A tyrosine set in a helix, about one turn from a small alanine and a glutamate, was the most distinctive residue of the site examined here. The target was a glycosyltransferase family 4 protein from Gammaproteobacteria, possibly a single domain of it, and the binder was a nanobody. All structures and binding outcomes described below were computed rather than measured.

Target sequence: RAVRQQRDVFRILFVGNLYPQKNIICLLEAFARLRKDAPNVQLRIAGALAESGNASRVEETIRRLGLSGSVELLGSLKRRDLSREYAHAHVFVLPSLFEGYGLVNLEAAHFGLPLVLSNTGCAAELSARTRACRVVPIAIAHDRLSHKEVSGRSHTPAEQDVAALHAELSYVMQNYQELMEAGLTM

Starting nanobody: QVQLVESGGGSAQPGGSLRLSCAVSGSIGSIIIVGWFRQAPGKQRELVARIMGFEGFTNYADSVKGRFTISRDNGWNTVYLQSNSLKPEDSAVYYCNVRILNIRSYEFYDYWGQGTQVTVSS

The predicted pose of the binder on its target:
């Protein structure tokens, strides 16, 4: 477990290749709202960008929202560097429209991070085990999974999804000490 | 509902100090931001200082940095603005603001006090 820096910058970590189903545009919009309230926040995104077919959309959204100084695209990281990112982050976020099990969520939990996860994969199981896991109702319902629905929702996030993600990140930031302690005892 | 009552305003000489207080009462949900804003005649309301809920996150307008200090008590019942080295340009109505998150509805609510006048003579 690593000592997290509390007073200078609140660090939000996303891990995963930036495919549309990872819903990174929604995260960027929620992060932009958070920065209006809390300018000392940073979003760090670890994962392959060019392979996703989504890179130009992500970079354009960062530019359009004025986030170039506060969002860092780290690319694919080797395990040591990724472990360092987990150790320095304050919260892990994965707002995917769908996931399999979501092993990166378990990695973040292992480092004691508070989690903000969509209601996919192992999120419900983690949320039942710890207060450190917040679940956001973003996932596409199982009976609506299609390339068109995923692409449409990913490219033009629903207002309710952005608002929920913004609110849950704000909640974790407000309750950070309690949630961090809960994550460490899991 | 949430009520905010400012106090501690009044007249000061240039270089003087005032300590503004904001009493927060009512059904208090999750306060995520407390802040002080001010509005001079004919001008827009502007941020003076705020605290986000994560300890250590304070933000000050450039015009007050080094002179004003925002603080709060442990229970968020009272928010303070210690205003030192006052200048005539600091004359304004000062408003306390809290932003509350209802986590069940994902809605943010802003509450404002009625304001307290600060007048710094020339």
């Amino acid at each position: 477990r690593a000592v997290r820096q509390q007073r200078d910058v609140f660090r939000i970590l996303f891990v995963g290749n930036l495919y549309p189903q990872k819903n990174i545009i929604c995260l960027l919009e929620a992060f932009a709202r958070l920065r209006k309230d809390a300018p000392n926040v940073q979003l760090r995104i670890a994962g392959a960008l060019a392979e996703s077919g989504n890179a130009s959309r992500v970079e354009e959204t960062i530019r359009r929202l004025g986030l170039s100084g506060s969002v860092e695209l780290l690319g694919s990281l080797k395990r040591r560097d990724l472990s360092r990112e987990y150790a320095h982050a304050h919260v892990f976020v994965l707002p995917s429209l769908f996931e399999g099990y979501g092993l990166v969520n378990l990695e973040a939990a292992h480092f004691g991070l508070p989690l903000v996860l969509s209601n996919t994969g192992c999120a419900a199981e983690l949320s039942a085990r710890t207060r450190a896991c917040r679940v956001v109702p973003i996932a596409i319902a199982h009976d609506r999974l299609s390339h068109k629905e995923v692409s449409g929702r990913s490219h033009t996030p629903a207002e309710q999804d952005v608002a929920a993600l913004h609110a849950e990140l704000s909640y974790v930031m407000q309750n950070y000490q309690e949630l961090m302690e809960a994550g460490l005892t899991m | 509902q949430v009520q905010l009552v400012e106090s501690g305003g009044g007249s000061a000489q240039p270089g003087g100090s005032l300590r503004l207080s904001c009493a927060v009462s009512g059904s208090i949900g999750s306060i995520i931001i407390v802040g002080w804003f001010r509005q001079a005649p004919g001008k827009q309301r502007e941020l003076v200082a705020r605290i986000m809920g994560f300890e250590g996150f304070t933000n000050y307008a450039d015009s007050v940095k080094g002179r004003f200090t925002i603080s709060r008590d442990n229970g968020w019942n009272t928010v303070y603005l210690q205003s030192n080295s006052l200048k005539p340009e600091d004359s304004a109505v000062y408003y306390c603001n809290v932003r509350i998150l209802n986590i069940r509805s994902y809605e943010f609510y802003d509450y404002w006090g009625q304001g307290t006048q600060v007048t710094v003579s020339s």

Numbering is sequential along each chain and follows no antibody scheme. The target's tyrosine, Tyr171, shared its helix with Ala167, Glu168 and Met173. In the starting model, the nanobody's CDR3 lay along this helix, CDR1 touched the target's Gln174, and CDR2 extended toward the target's Val9, Phe10 and Lys36 to Pro39. The binder's Arg99 formed a salt bridge with the target's Asp37. In each round, a script mutated the best design so far, termed the parent.

In round 1, Phe108→Tyr in CDR3 made the binder far inferior to the parent in predicted binding. The phenylalanine had rested on the target's His166, Ala167 and Ser170, whereas the variant could not be placed on the target with confidence. Since tyrosine adds only a hydroxyl, the ring may have occupied a spot with no room or partner for a polar group.

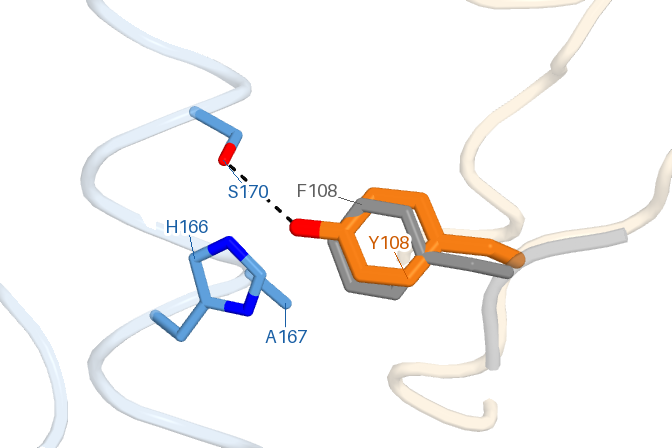
Phe108→Tyr beside the target's His166, Ala167 and Ser170, with the old side chain in gray, the new one in orange and target residues in blue. Only one of the repeated predictions is pictured each time, with dashes for its possible hydrogen bonds; only those that persist from model to model count as bonds in the text.

With Arg50→Trp/Ile103→Ser in round 2, the modelled hold on the target loosened greatly. In the parent, Arg50 of CDR2 hydrogen-bonded to the backbone of the target's Lys36, and Ile103 of CDR3 packed against Ala167 and Tyr171. No reliable binding geometry emerged for the variant. A long polar side chain and a hydrophobic one had been replaced together, so their contributions could not be separated.

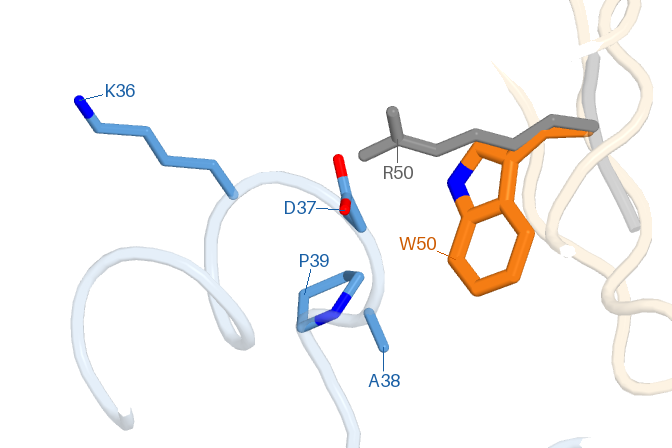
Arg50→Trp, overlaid on the parent's pose, near the target's Lys36, Asp37, Ala38 and Pro39.

The Tyr106→Ala substitution of round 3 sharply reduced predicted affinity. This CDR3 tyrosine had covered the target's Pro137, Ala164, Ala167 and Glu168 and hydrogen-bonded to the glutamate. A methyl group can neither span such a surface nor donate that bond, which probably explained why the variant's placement was uncertain.

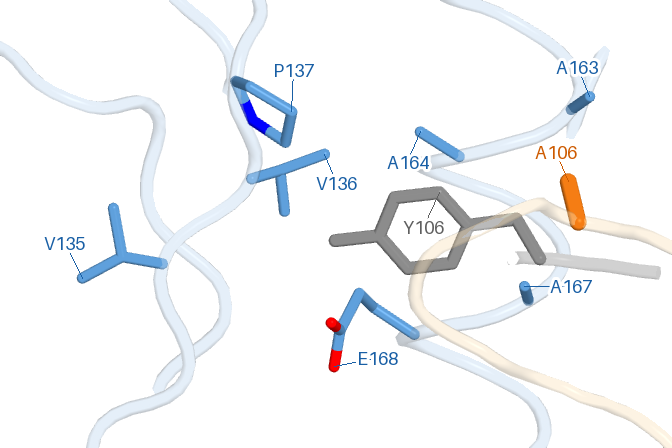
Tyr106→Ala, overlaid on the parent's pose, with the target's Pro137, Ala164, Ala167 and Glu168.

With Glu55→Trp in round 4, computed binding came out stronger than for the parent. The CDR2 glutamate had only grazed the target's Gln6. Tryptophan instead lay against Arg7, Phe10, His90, Met173 and Tyr176 and hydrogen-bonded to the Met173 backbone. An indole offers a broad nonpolar face together with an NH donor, and both appeared to suit this largely unused patch. Elsewhere, the binder's Phe54 gained contact with Gln174 and its Leu101 with Ser170, while its Met52 left Asp37. The variant became the parent.

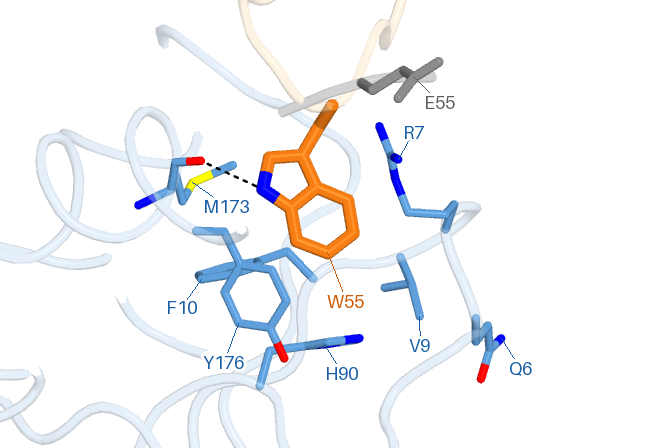
Glu55→Trp among the target's Arg7, Phe10, His90, Met173 and Tyr176.

In round 5, Tyr106→Met was predicted to be highly detrimental to binding. Methionine touched the target's Ala167, Glu168 and Tyr171, but gave up Pro137, Ala164 and the hydrogen bond. The binder's Leu101 also lost Ser170, and its Ile103 lost Ala167 and Glu168. A flexible hydrophobic chain thus seemed a poor substitute for a ring that may also have supported the neighbouring CDR3 residues.

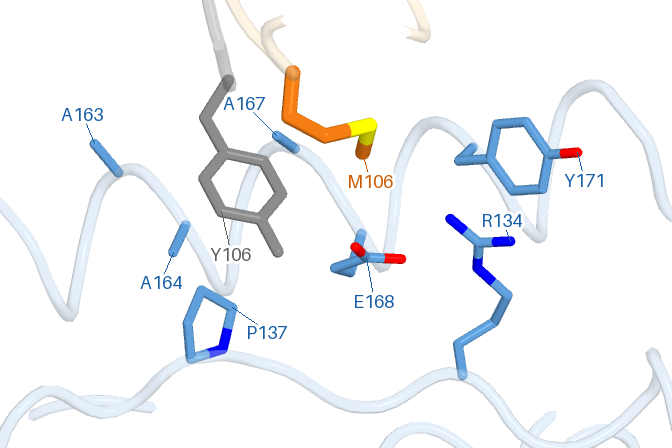
Tyr106→Met with the target's Pro137, Ala164, Ala167, Glu168 and Tyr171.

In round 6, Gly53→Lys in CDR2 made the binder superior to the parent in modelled binding. The glycine had been in marginal contact with the target's Gln174, and the lysine made no persistent contact at all, so the contacts did not explain the gain. An effect on loop conformation was possible but untested. Lys53 was carried forward alongside Trp55.

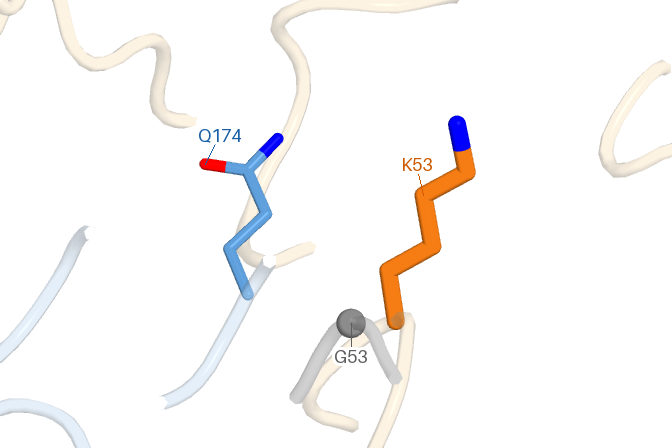
Gly53→Lys near the target's Gln174.

With Ile103→Phe in round 7, the predicted grip on the target slackened considerably. Isoleucine had fitted against the target's Ala167, Glu168 and Tyr171. Phenylalanine kept the latter two and reached Arg134 but left Ala167, while the binder's Leu101 lost Ser170. The larger ring was probably unable to sit as close to the helix as the compact, branched side chain had.

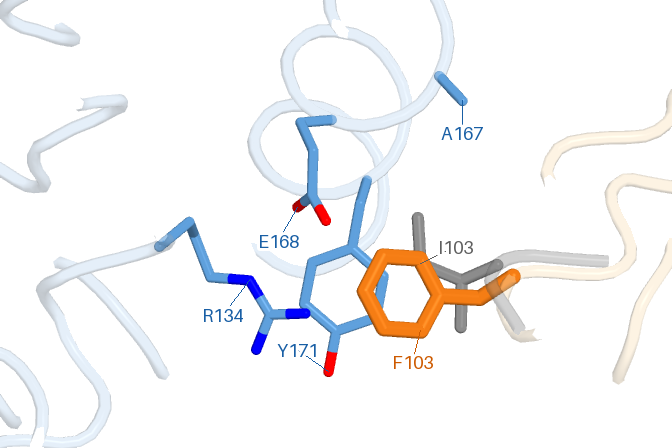
Ile103→Phe with the target's Arg134, Ala167, Glu168 and Tyr171.

The Ile31→Leu substitution of round 8 was roughly neutral with respect to computed affinity. This CDR1 position had hydrogen-bonded to the target's Gln174 through its backbone, and with leucine only a faint contact remained. Neither that bond nor the exact branching of the side chain seemed to matter much, and the parent was retained.

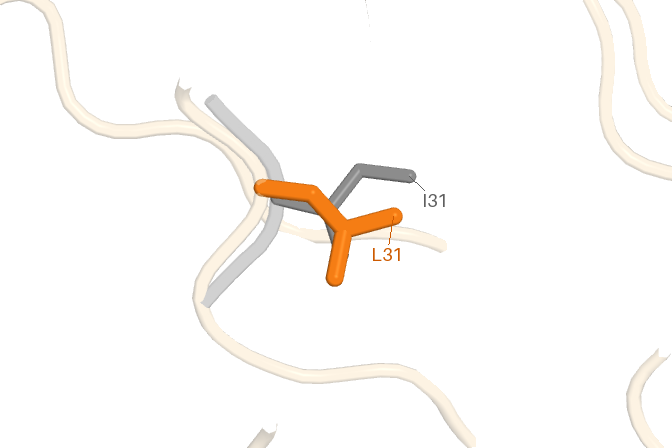
Ile31→Leu, with no target residue close enough to be drawn.

With Ile103→Tyr in round 9, predicted binding came out much weaker than for the parent. The tyrosine stayed on the target's Tyr171 and formed a hydrogen bond to Gln174, but no longer touched Ala167 or Glu168. The binder's Leu101 lost its own contact with Tyr171. As with phenylalanine, an aromatic ring appeared to disturb the packing of both binder residues, a cost that the new bond did not offset.

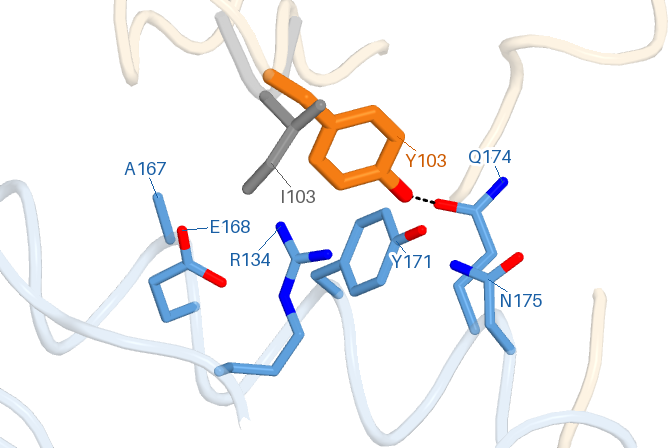
Ile103→Tyr with the target's Ala167, Glu168, Tyr171 and Gln174.

For modelled binding, Leu101→Val in round 10 was detrimental. The CDR3 leucine had bridged the target's Ala167, Ser170 and Tyr171, whereas valine reached only Ala167. The hydrogen bond from the binder's Tyr106 to Glu168 also disappeared. Valine is hydrophobic too but one carbon shorter, which suggested that this position needed length as well as nonpolar character.

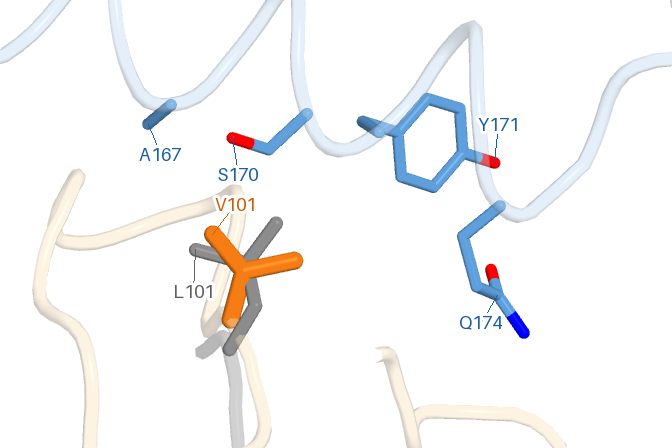
Leu101→Val beside the target's Ala167, Ser170 and Tyr171.

In round 11, Phe108→Ser left the binder far inferior to the parent in expected binding. Packing against the target's His166, Ala167 and Ser170 gave way to no lasting contact. Taken with the tyrosine variant, this implied that the position required a large, wholly nonpolar side chain to cover the helix surface.

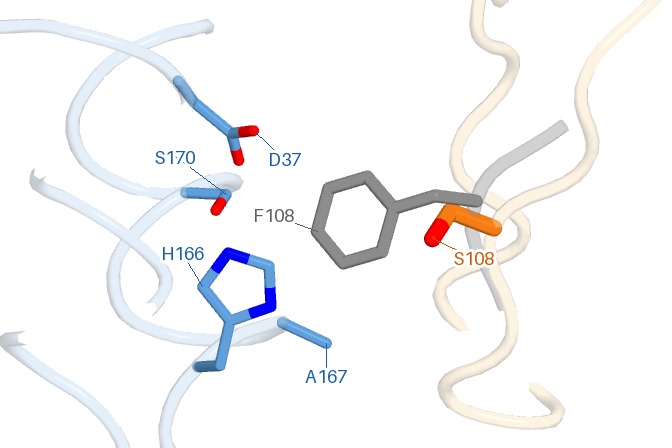
Phe108→Ser with the target's His166, Ala167 and Ser170.

With Phe54→Val/Trp55→Asn in round 12, the computed hold on the target loosened. The binder's Phe54 had packed on Arg7, Gln174, Tyr176 and Gln177, with a backbone hydrogen bond to Arg7, and valine retained only Gln174. Asparagine merely brushed Gln6, forfeiting the tryptophan's packing and its bond to Met173. The binder's Phe57 also shifted from Asp8, Val9 and Phe10 toward Pro39. The result agreed with the value of tryptophan seen in round 4, although the loss could not be apportioned between the two mutations.

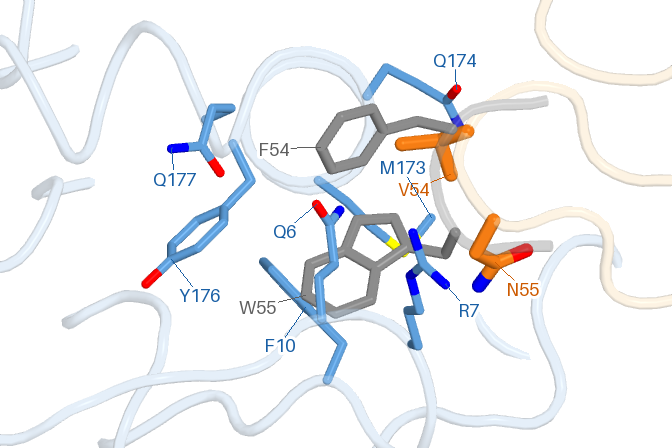
Phe54→Val/Trp55→Asn with the target's Gln6, Arg7, Phe10, Met173, Gln174 and Tyr176.

The Phe57→Tyr/Tyr106→Ile substitutions of round 13 greatly reduced predicted affinity. In the parent, Phe57 of CDR2 lay against the target's Asp8, Val9, Phe10, Asn40 and Met173, while Tyr106 held the area between Pro137 and Glu168. The variant's position on the target was unresolved. Because replacing Tyr106 alone had already proved costly, little could be concluded about tyrosine at position 57.

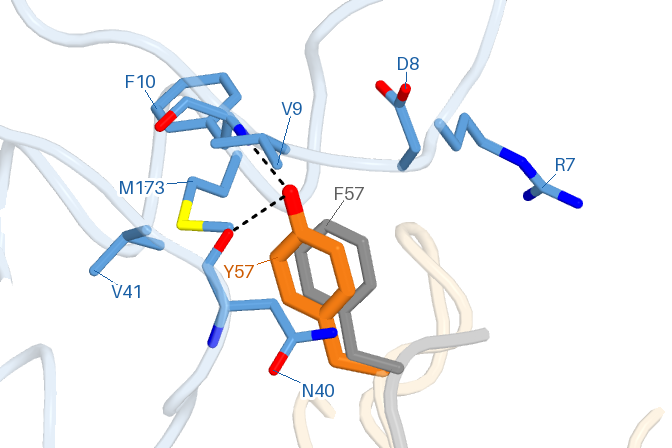
Phe57→Tyr near the target's Asp8, Val9, Phe10, Asn40 and Met173.

With Ile32→Met/Phe57→Trp in round 14, modelled binding came out stronger than for the parent. Methionine in CDR1 kept the isoleucine's contact with the target's Gln174 and extended to Asp37. Tryptophan preserved the packing on Asp8, Val9, Phe10 and Asn40, relinquished Met173 and added a hydrogen bond to the Arg7 backbone. Meanwhile, the binder's Arg50 exchanged a salt bridge it had by then formed with Asp37 for simple packing, and its Trp55 left His90. Either methionine's reach or the indole's donor could have contributed, and both mutations passed into the new parent.

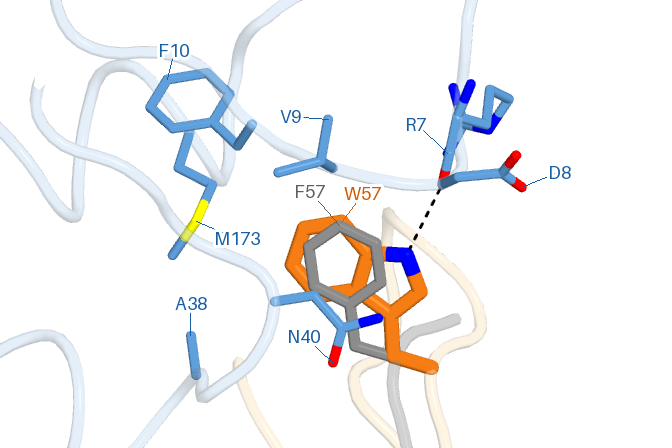
Phe57→Trp with the target's Arg7, Asp8, Val9, Phe10 and Asn40.

In round 15, Trp57→Ser was detrimental to predicted binding. Serine touched only the target's Asn40, losing the bond to Arg7 and the packing from Asp8 to Phe10. The binder's Trp55 picked up Gln6 and His90 but lost its bond to Met173, and its Met32 left Gln174. A large ring at position 57 therefore appeared to help seat its neighbours, although this comparison did not establish that tryptophan outperformed phenylalanine.

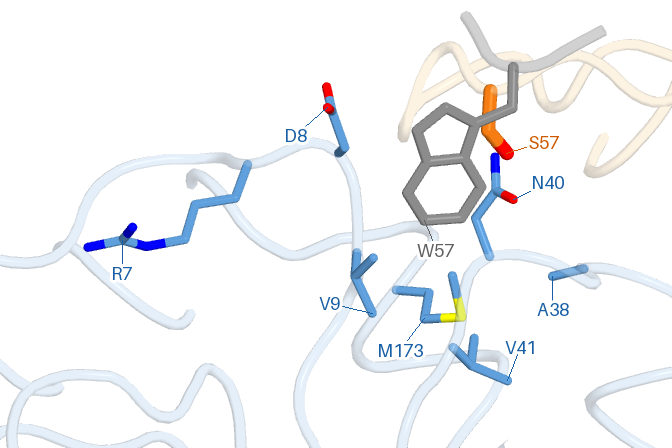
Trp57→Ser with the target's Arg7, Asp8, Val9 and Asn40.

In round 16, Ile103→Asp made the binder markedly inferior to the parent in computed binding. Aspartate kept the target's Tyr171 but lost Ala167 and Glu168. A carboxylate is costly to remove from water and would be unwelcome near that glutamate. Like both aromatic replacements, it failed to reach Ala167, suggesting that shape and hydrophobicity mattered together here.

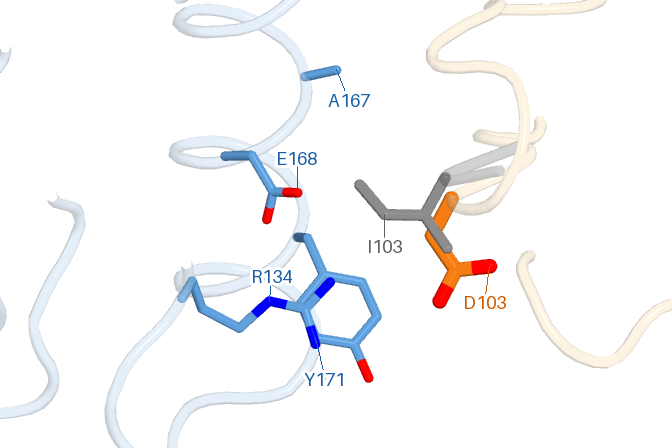
Ile103→Asp with the target's Ala167, Glu168 and Tyr171.

With Tyr106→Glu in round 17, the predicted hold on the target weakened. Glutamate still packed on the target's Pro137, Ala164 and Ala167, but the hydrogen bond to Glu168 was replaced by a close approach of like charges. The penalty was milder than those for alanine or methionine on earlier parents, perhaps because the contacts with Pro137 and Ala164 survived.

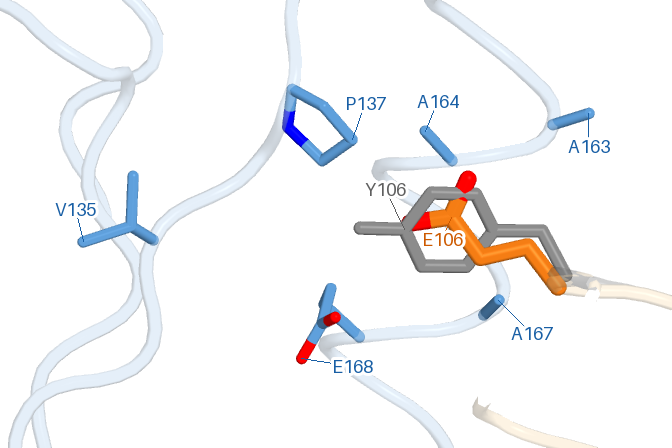
Tyr106→Glu with the target's Pro137, Ala164, Ala167 and Glu168.

The best design overall was that of round 14, which carried Ile32→Met/Gly53→Lys/Glu55→Trp/Phe57→Trp. Its interface was modelled with confidence, and its predicted binding was far better than that of the starting nanobody.

Final nanobody: QVQLVESGGGSAQPGGSLRLSCAVSGSIGSIMIVGWFRQAPGKQRELVARIMKFWGWTNYADSVKGRFTISRDNGWNTVYLQSNSLKPEDSAVYYCNVRILNIRSYEFYDYWGQGTQVTVSS

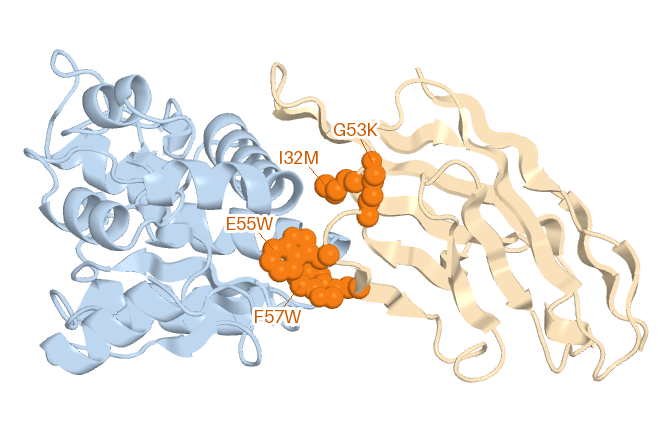
The whole final complex, with the target in pale blue, the binder in pale orange and the side chains that differ from the start as orange spheres.

Overall, the predictions favored a binder that kept a close fit to the target's helix around Ala167 and Tyr171. In CDR3, this meant leucine for reach at position 101, a compact branched hydrophobe at 103, tyrosine at 106 to cover Pro137 and Ala164 while bonding to Glu168, and phenylalanine at 108. In CDR2, they favored large aromatics at 55 and 57, where tryptophans packed around the target's Phe10 and hydrogen-bonded to the backbones of Met173 and Arg7. Lysine was preferred to glycine at 53 for reasons that remained unclear. The binder's Met32, Arg50 and Arg99 met the target around Asp37, but were never tested individually. The predictions argued against shrinking the main packing residues, placing a ring at 103 or a hydroxyl at 108, and bringing acidic side chains near the target's Glu168.